# Fitting a minibinder to a PPOX class enzyme

The surface this binder covered, on a PPOX class probable F420-dependent enzyme from the Terrabacteria group, ran from a proline- and phenylalanine-bearing loop across largely hydrophobic strands to a more polar patch. The 69-residue minibinder started with helices 2 and 3 against the loop and strands, and its C-terminal tail reaching the patch. All structures and binding effects here came from computational prediction, not laboratory measurement.

Target: MTEKATIPDEYKELLDAPVAILATNGPSGRPQVSAISFLYDAEDGLIKISLNDTRQKMKNLRRDPKCTLLIVDPQTPFRTLEIRADAEIQPDPDFSWCARIGQGKYNADFRVHDKPGETRSLVILHPKRVVGTDLRR

Starting binder: MSPLQEFLDFLEENMDSFSPSERMQMYAELRELFADDPDATEDEMERFVKIARAILEALEESEDGIFNN

Each mutant was made from the current lead, initially the starting binder. Residues are the binder's unless assigned to the target.

## The helices and tail over the strands

In p.Tyr27Glu + p.Glu60Leu, the original tyrosine had touched target Val72 and hydrogen-bonded to the backbone of target Pro77, while the glutamate lay against target Val19. Predicted affinity came out far behind the current lead's. No reliable binding arrangement emerged. A charge on this nonpolar surface may have been costly, though neither mutation was tested alone.

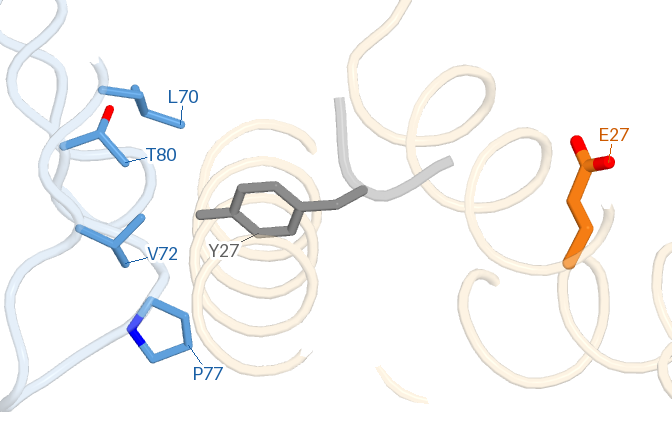
p.Tyr27Glu overlaid on the earlier pose, with the old side chain gray, the new one orange, and target Leu70, Val72, Pro77 and Thr80 blue. The close-ups each come from a single predicted structure, whose polar contacts are dashed; the text goes by what most predictions agree on, which may be fewer bonds.

The mutation p.Met24Phe replaced a helix 2 methionine resting on target Ile21 and Val33. Carrying it, the binder was predicted to be weaker. Phenylalanine kept both contacts and added target Leu70, but Leu59 lost target Ser34, suggesting that the rigid ring disturbed neighboring packing.

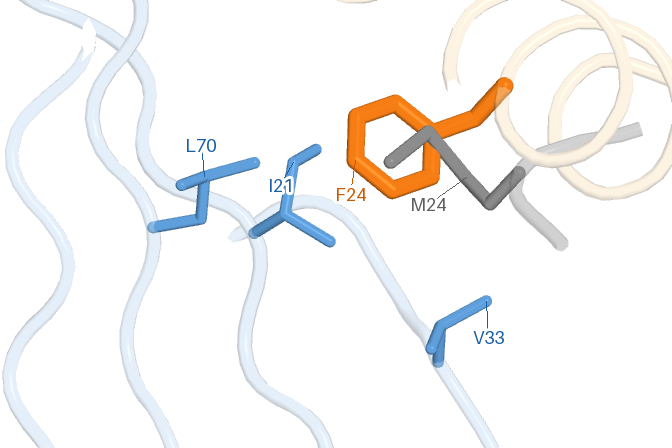
p.Met24Phe beside target Ile21, Val33 and Leu70.

Next came p.Val49Ala + p.Ile66Arg. Val49 had touched target Pro77 and Phe78; Ile66, in the tail, had nestled among target Val19, Ala35, Ile36 and Tyr106, its backbone hydrogen-bonded to target Ser37. Computed affinity decreased sharply. The binder could not be placed confidently, perhaps because one mutation trimmed packing and the other put charge into a greasy site.

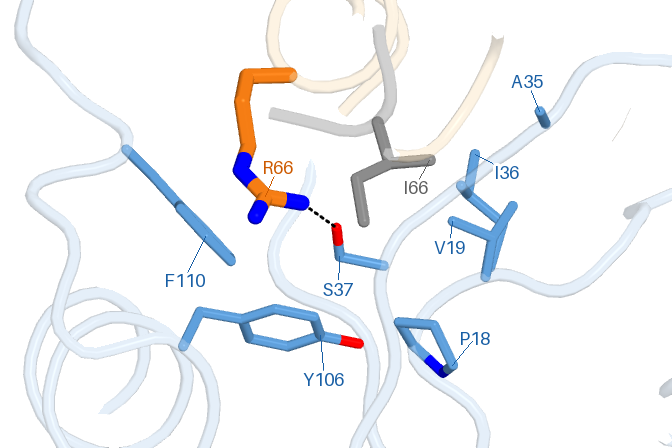
p.Ile66Arg among target Val19, Ala35, Ile36 and Tyr106.

The pair p.Glu60Asp + p.Ile66Gln changed that same isoleucine and the glutamate on target Val19. Modelled affinity fell far behind. Asp60 only grazed target Val19 and Ala35, Gln66 moved to target Arg55, and Phe67 lost target Tyr106. The polar glutamine may have unseated the tail.

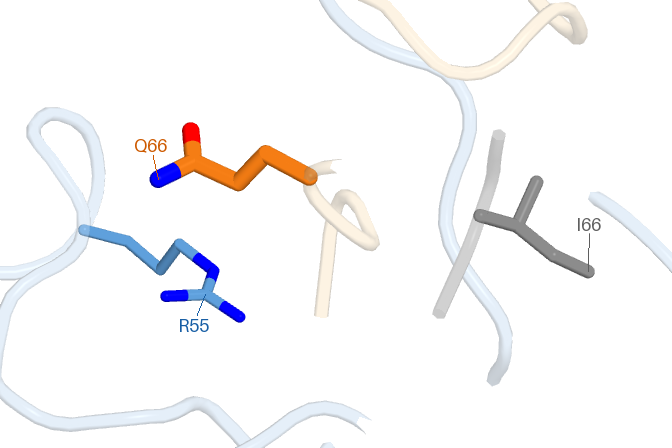
p.Ile66Gln near target Arg55, with the old binder overlaid on the new pose.

## Around target Phe78

In p.Phe34Gln + p.Asp64Leu, the helix 2 phenylalanine had leaned on target Phe78, while the tail aspartate had brushed target His113. This binder was expected to be much weaker than the current lead. It had no dependable docked structure; losing hydrophobic contact at 34 was one plausible cause.

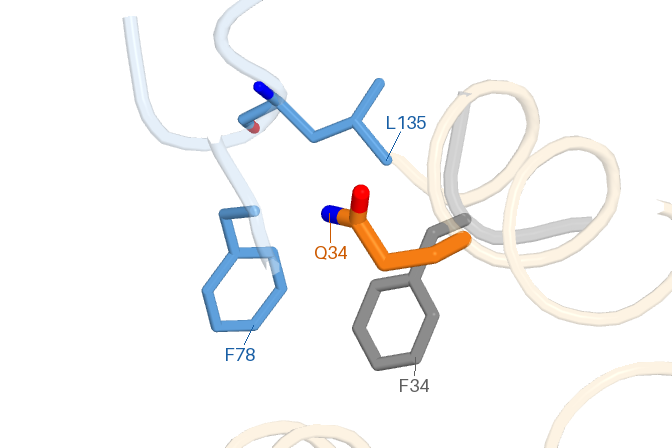
p.Phe34Gln overlaid on the earlier pose, by target Phe78 and Leu135.

The mutant p.Phe34His + p.Ala52Thr altered that Phe34 contact along with an alanine sitting against target Pro77. Predicted affinity dropped steeply. Placement was again uncertain. Histidine may have been too polar, threonine too bulky, or both.

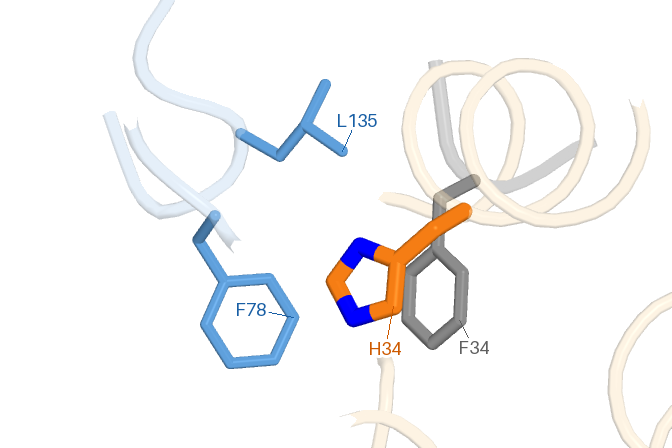
p.Phe34His with target Phe78 and Leu135.

## The strand surface and its edges

With p.Leu59Ile + p.Ile66Pro, the changes fell on a helix 3 leucine covering target Ile21, Ser34 and Ala35, and on the tail isoleucine in its hydrophobic site. Predicted affinity came out ahead, and both mutations entered the current lead. Ile59 kept target Ile21; Pro66 lost target Tyr106 but retained the other packing and the backbone hydrogen bonds. Met24 and Tyr27 gained target Leu70, and Ser21 hydrogen-bonded to the backbone of target Pro31. Proline may have stiffened the tail in a suitable shape, but its contribution was not isolated.

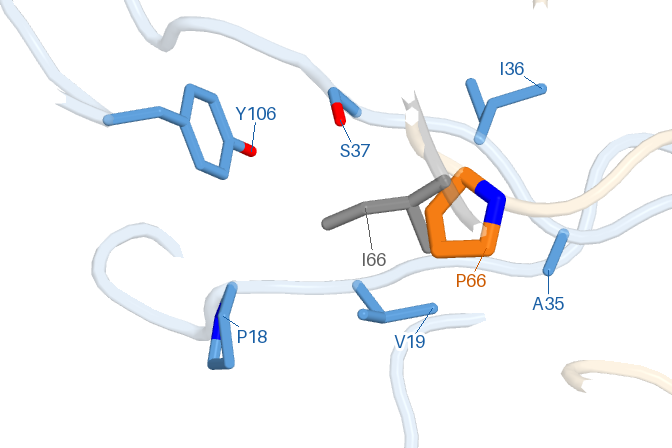
p.Ile66Pro among target Val19, Ala35, Ile36 and Ser37.

In p.Met24Val + p.Val49Ile, the methionine had spanned target Ile21, Val33 and Leu70, and the valine had met target Pro77 and Phe78. The binder was predicted to be much weaker. Ile49 kept its partners, but Val24 and Tyr27 lost target Leu70, and Ser21 lost its bond to target Pro31. Together with the phenylalanine result, this suggested that position 24 needed both reach and flexibility.

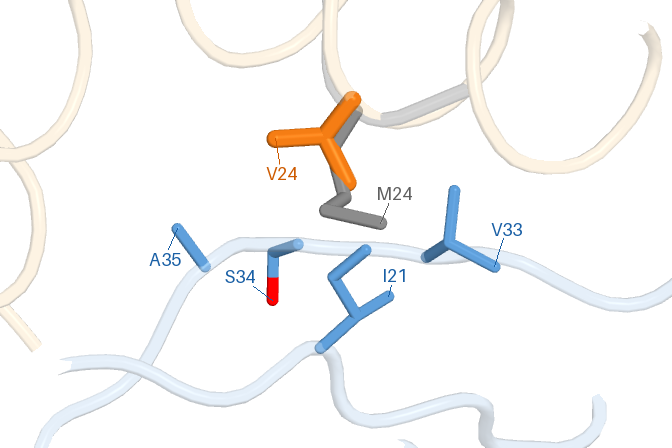
p.Met24Val by target Ile21 and Val33, with the old binder overlaid on the new pose.

The pair p.Ser21Ala + p.Glu60Val replaced a serine hydrogen-bonded to the backbone of target Pro31 and Val33, and a glutamate against target Val19 and Ala35. Computed affinity decreased greatly. Ala21 scarcely reached target Val33, and Val60 kept only target Val19. Losing the serine hydroxyl probably contributed.

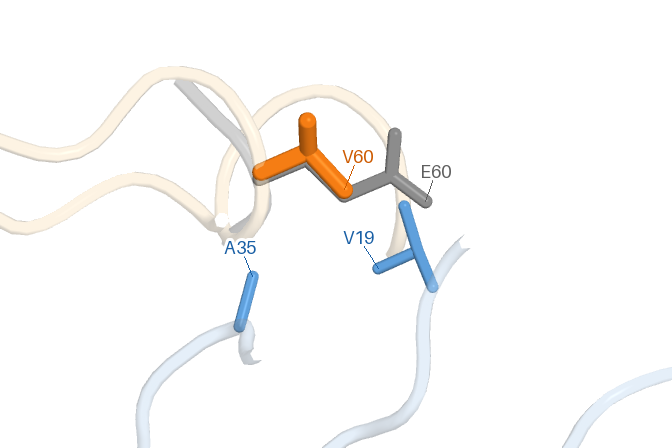
p.Glu60Val beside target Val19 and Ala35.

In p.Val49Lys + p.Ile59Glu, the outgoing side chains had covered target Pro77 and Phe78, and target Ile21, respectively. Modelled affinity came out far behind the current lead's. No convincing complex formed, plausibly because nonpolar partners could not compensate for stripping water from charged groups.

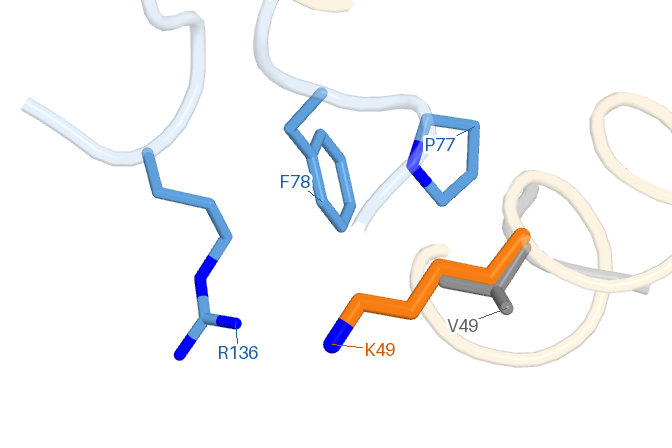
p.Val49Lys overlaid on the earlier pose, near target Pro77, Phe78 and Arg136.

Then came p.Tyr27Leu + p.Asn69Gln. Tyr27 had touched target Leu70 and Val72 and bonded to the backbone of target Pro77. Asn69 had contacted target Ile36 and Leu51 and hydrogen-bonded to target Asn52, Arg55 and Lys57. The binder was expected to be far weaker, and its position was unresolved. Leucine lacks tyrosine's hydroxyl and glutamine is longer than asparagine, so either could have disrupted hydrogen bonding.

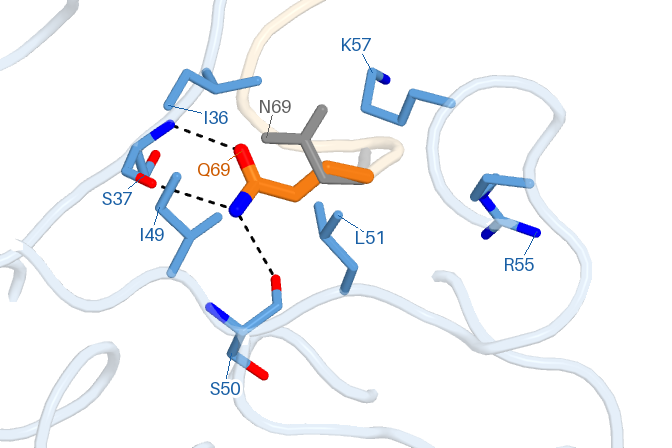
p.Asn69Gln among target Ile36, Leu51, Arg55 and Lys57.

## The helices around the target's Pro77 loop

The mutation p.Phe48Trp enlarged a helix 3 ring lying against target Pro77, Phe78 and Leu135. Predicted affinity was roughly maintained, and the current lead stayed. Trp48 lost target Leu135 but kept the others, while Phe34 gained target Arg136, possibly an even trade.

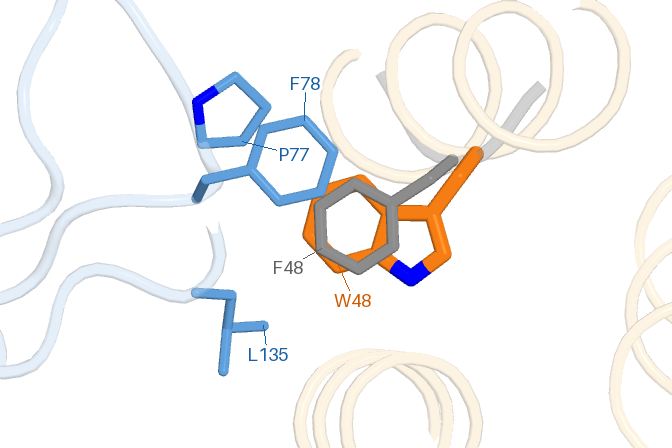
p.Phe48Trp with target Pro77, Phe78 and Leu135.

In p.Arg53Trp, the helix 3 arginine had touched target Pro77 and hydrogen-bonded to the backbone of target Gln75. Computed affinity came out ahead, making this the current lead. Trp53 spread over target Val72, Pro74, Thr76 and Pro77, and the backbones of Phe34 and Asp37 gained hydrogen bonds to target Arg137. A broad ring apparently suited this proline-rich loop better than arginine did.

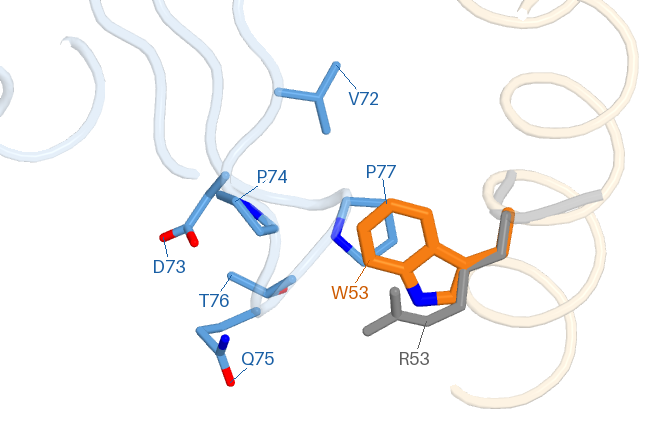
p.Arg53Trp beside target Val72, Pro74, Thr76 and Pro77.

The pair p.Phe34Leu + p.Leu56Val shrank a phenylalanine contacting target Phe78, Leu135 and Arg137, and a leucine on target Val72. The binder was predicted to be stronger, and both mutations were kept. Leu34 still packed against target Phe78 and Leu135, Val56 only skimmed target Val72, and Met45 gained target Arg137. These contacts did not clearly explain the gain, but suggested that position 34 needed hydrophobicity more than a ring.

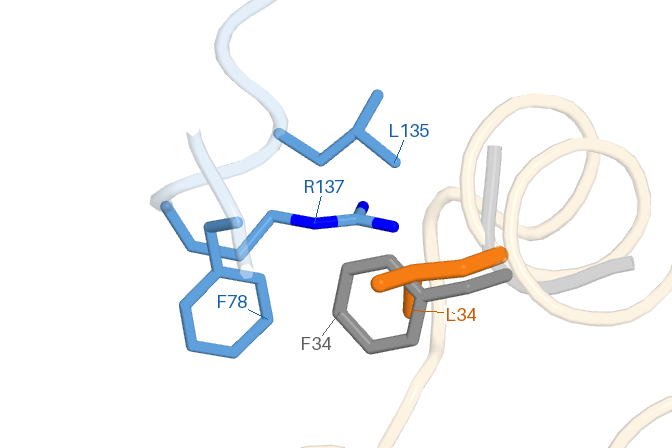
p.Phe34Leu with target Phe78, Leu135 and Arg137.

The mutation p.Ala28Leu enlarged a helix 2 residue with no consistent target contact. Modelled affinity held about level, and the mutation was not kept. Leu28 just grazed target Leu70, and Ser21 gained a bond to the backbone of target Val33, apparently too little to matter.

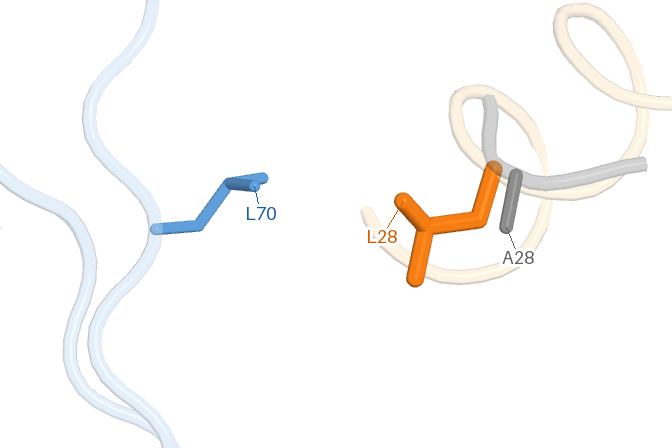
p.Ala28Leu near target Leu70.

## The binder's tail and connecting loop

In p.Phe67Pro, the tail phenylalanine had rested against target Ser37, Tyr106 and Phe110. Predicted affinity came out far behind. Pro67 instead made a backbone hydrogen bond to target Arg55, Asn68 shifted onto target Ala35, and Pro66 lost its hydrophobic contacts. The ring had probably helped hold the tail in register.

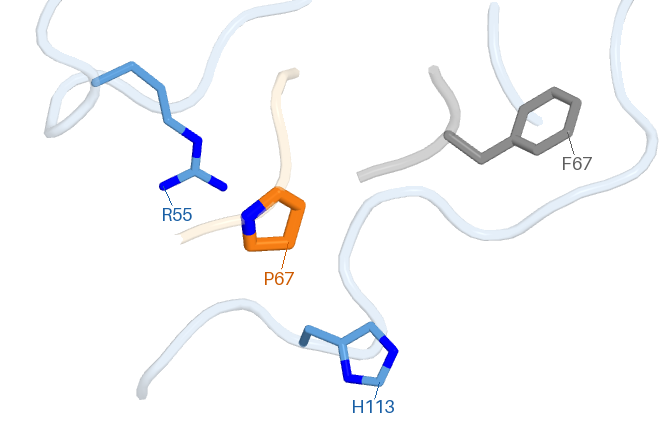
p.Phe67Pro by target Arg55 and His113, with the old binder overlaid on the new pose.

The mutation p.Ala40Gln changed an alanine between helices 2 and 3 that had lightly touched target Arg137. The binder was expected to be much weaker. No trustworthy pose emerged, which so marginal a contact did not explain.

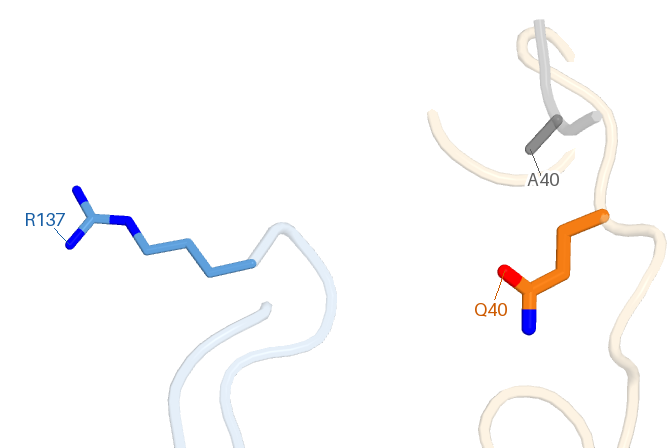
p.Ala40Gln near target Arg137.

## The whole interface

The best design carried p.Phe34Leu + p.Arg53Trp + p.Leu56Val + p.Leu59Ile + p.Ile66Pro. It had a confidently modelled interface and was predicted to bind far better than the start.

Final binder: MSPLQEFLDFLEENMDSFSPSERMQMYAELRELLADDPDATEDEMERFVKIAWAIVEAIEESEDGPFNN

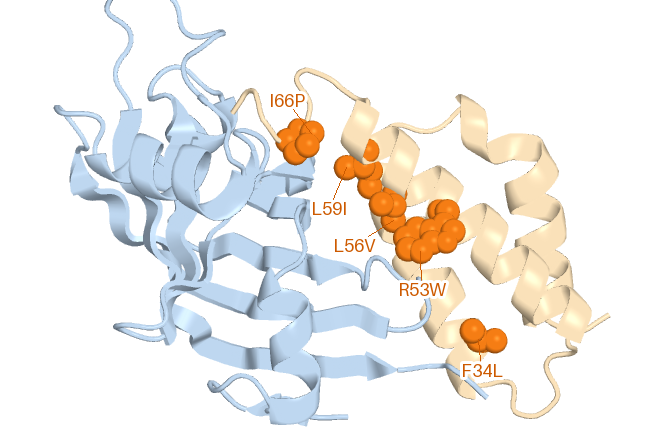
The final complex, with the target pale blue, the binder pale orange, and side chains differing from the start as orange spheres.

The predictions favored hydrophobic cover around target Pro77 and Phe78: tryptophan at 53, an aromatic ring at 48, and nonpolar Leu34, Val49 and Ala52. Over the strands they favored flexible Met24 and aliphatic Ile59, with Glu60 retained. Ser21, Tyr27 and the unvaried Arg31 supplied hydrogen bonds to the target backbone. In the tail, they favored nonpolar Pro66, aromatic Phe67 and hydrogen-bonding Asn69.

They disfavored polar or charged replacements at 34, 49, 59 and 66, and losing the hydroxyls at 21 and 27, although all that evidence came from paired mutations. Single mutations argued directly against phenylalanine at 24, glutamine at 40 and proline at 67.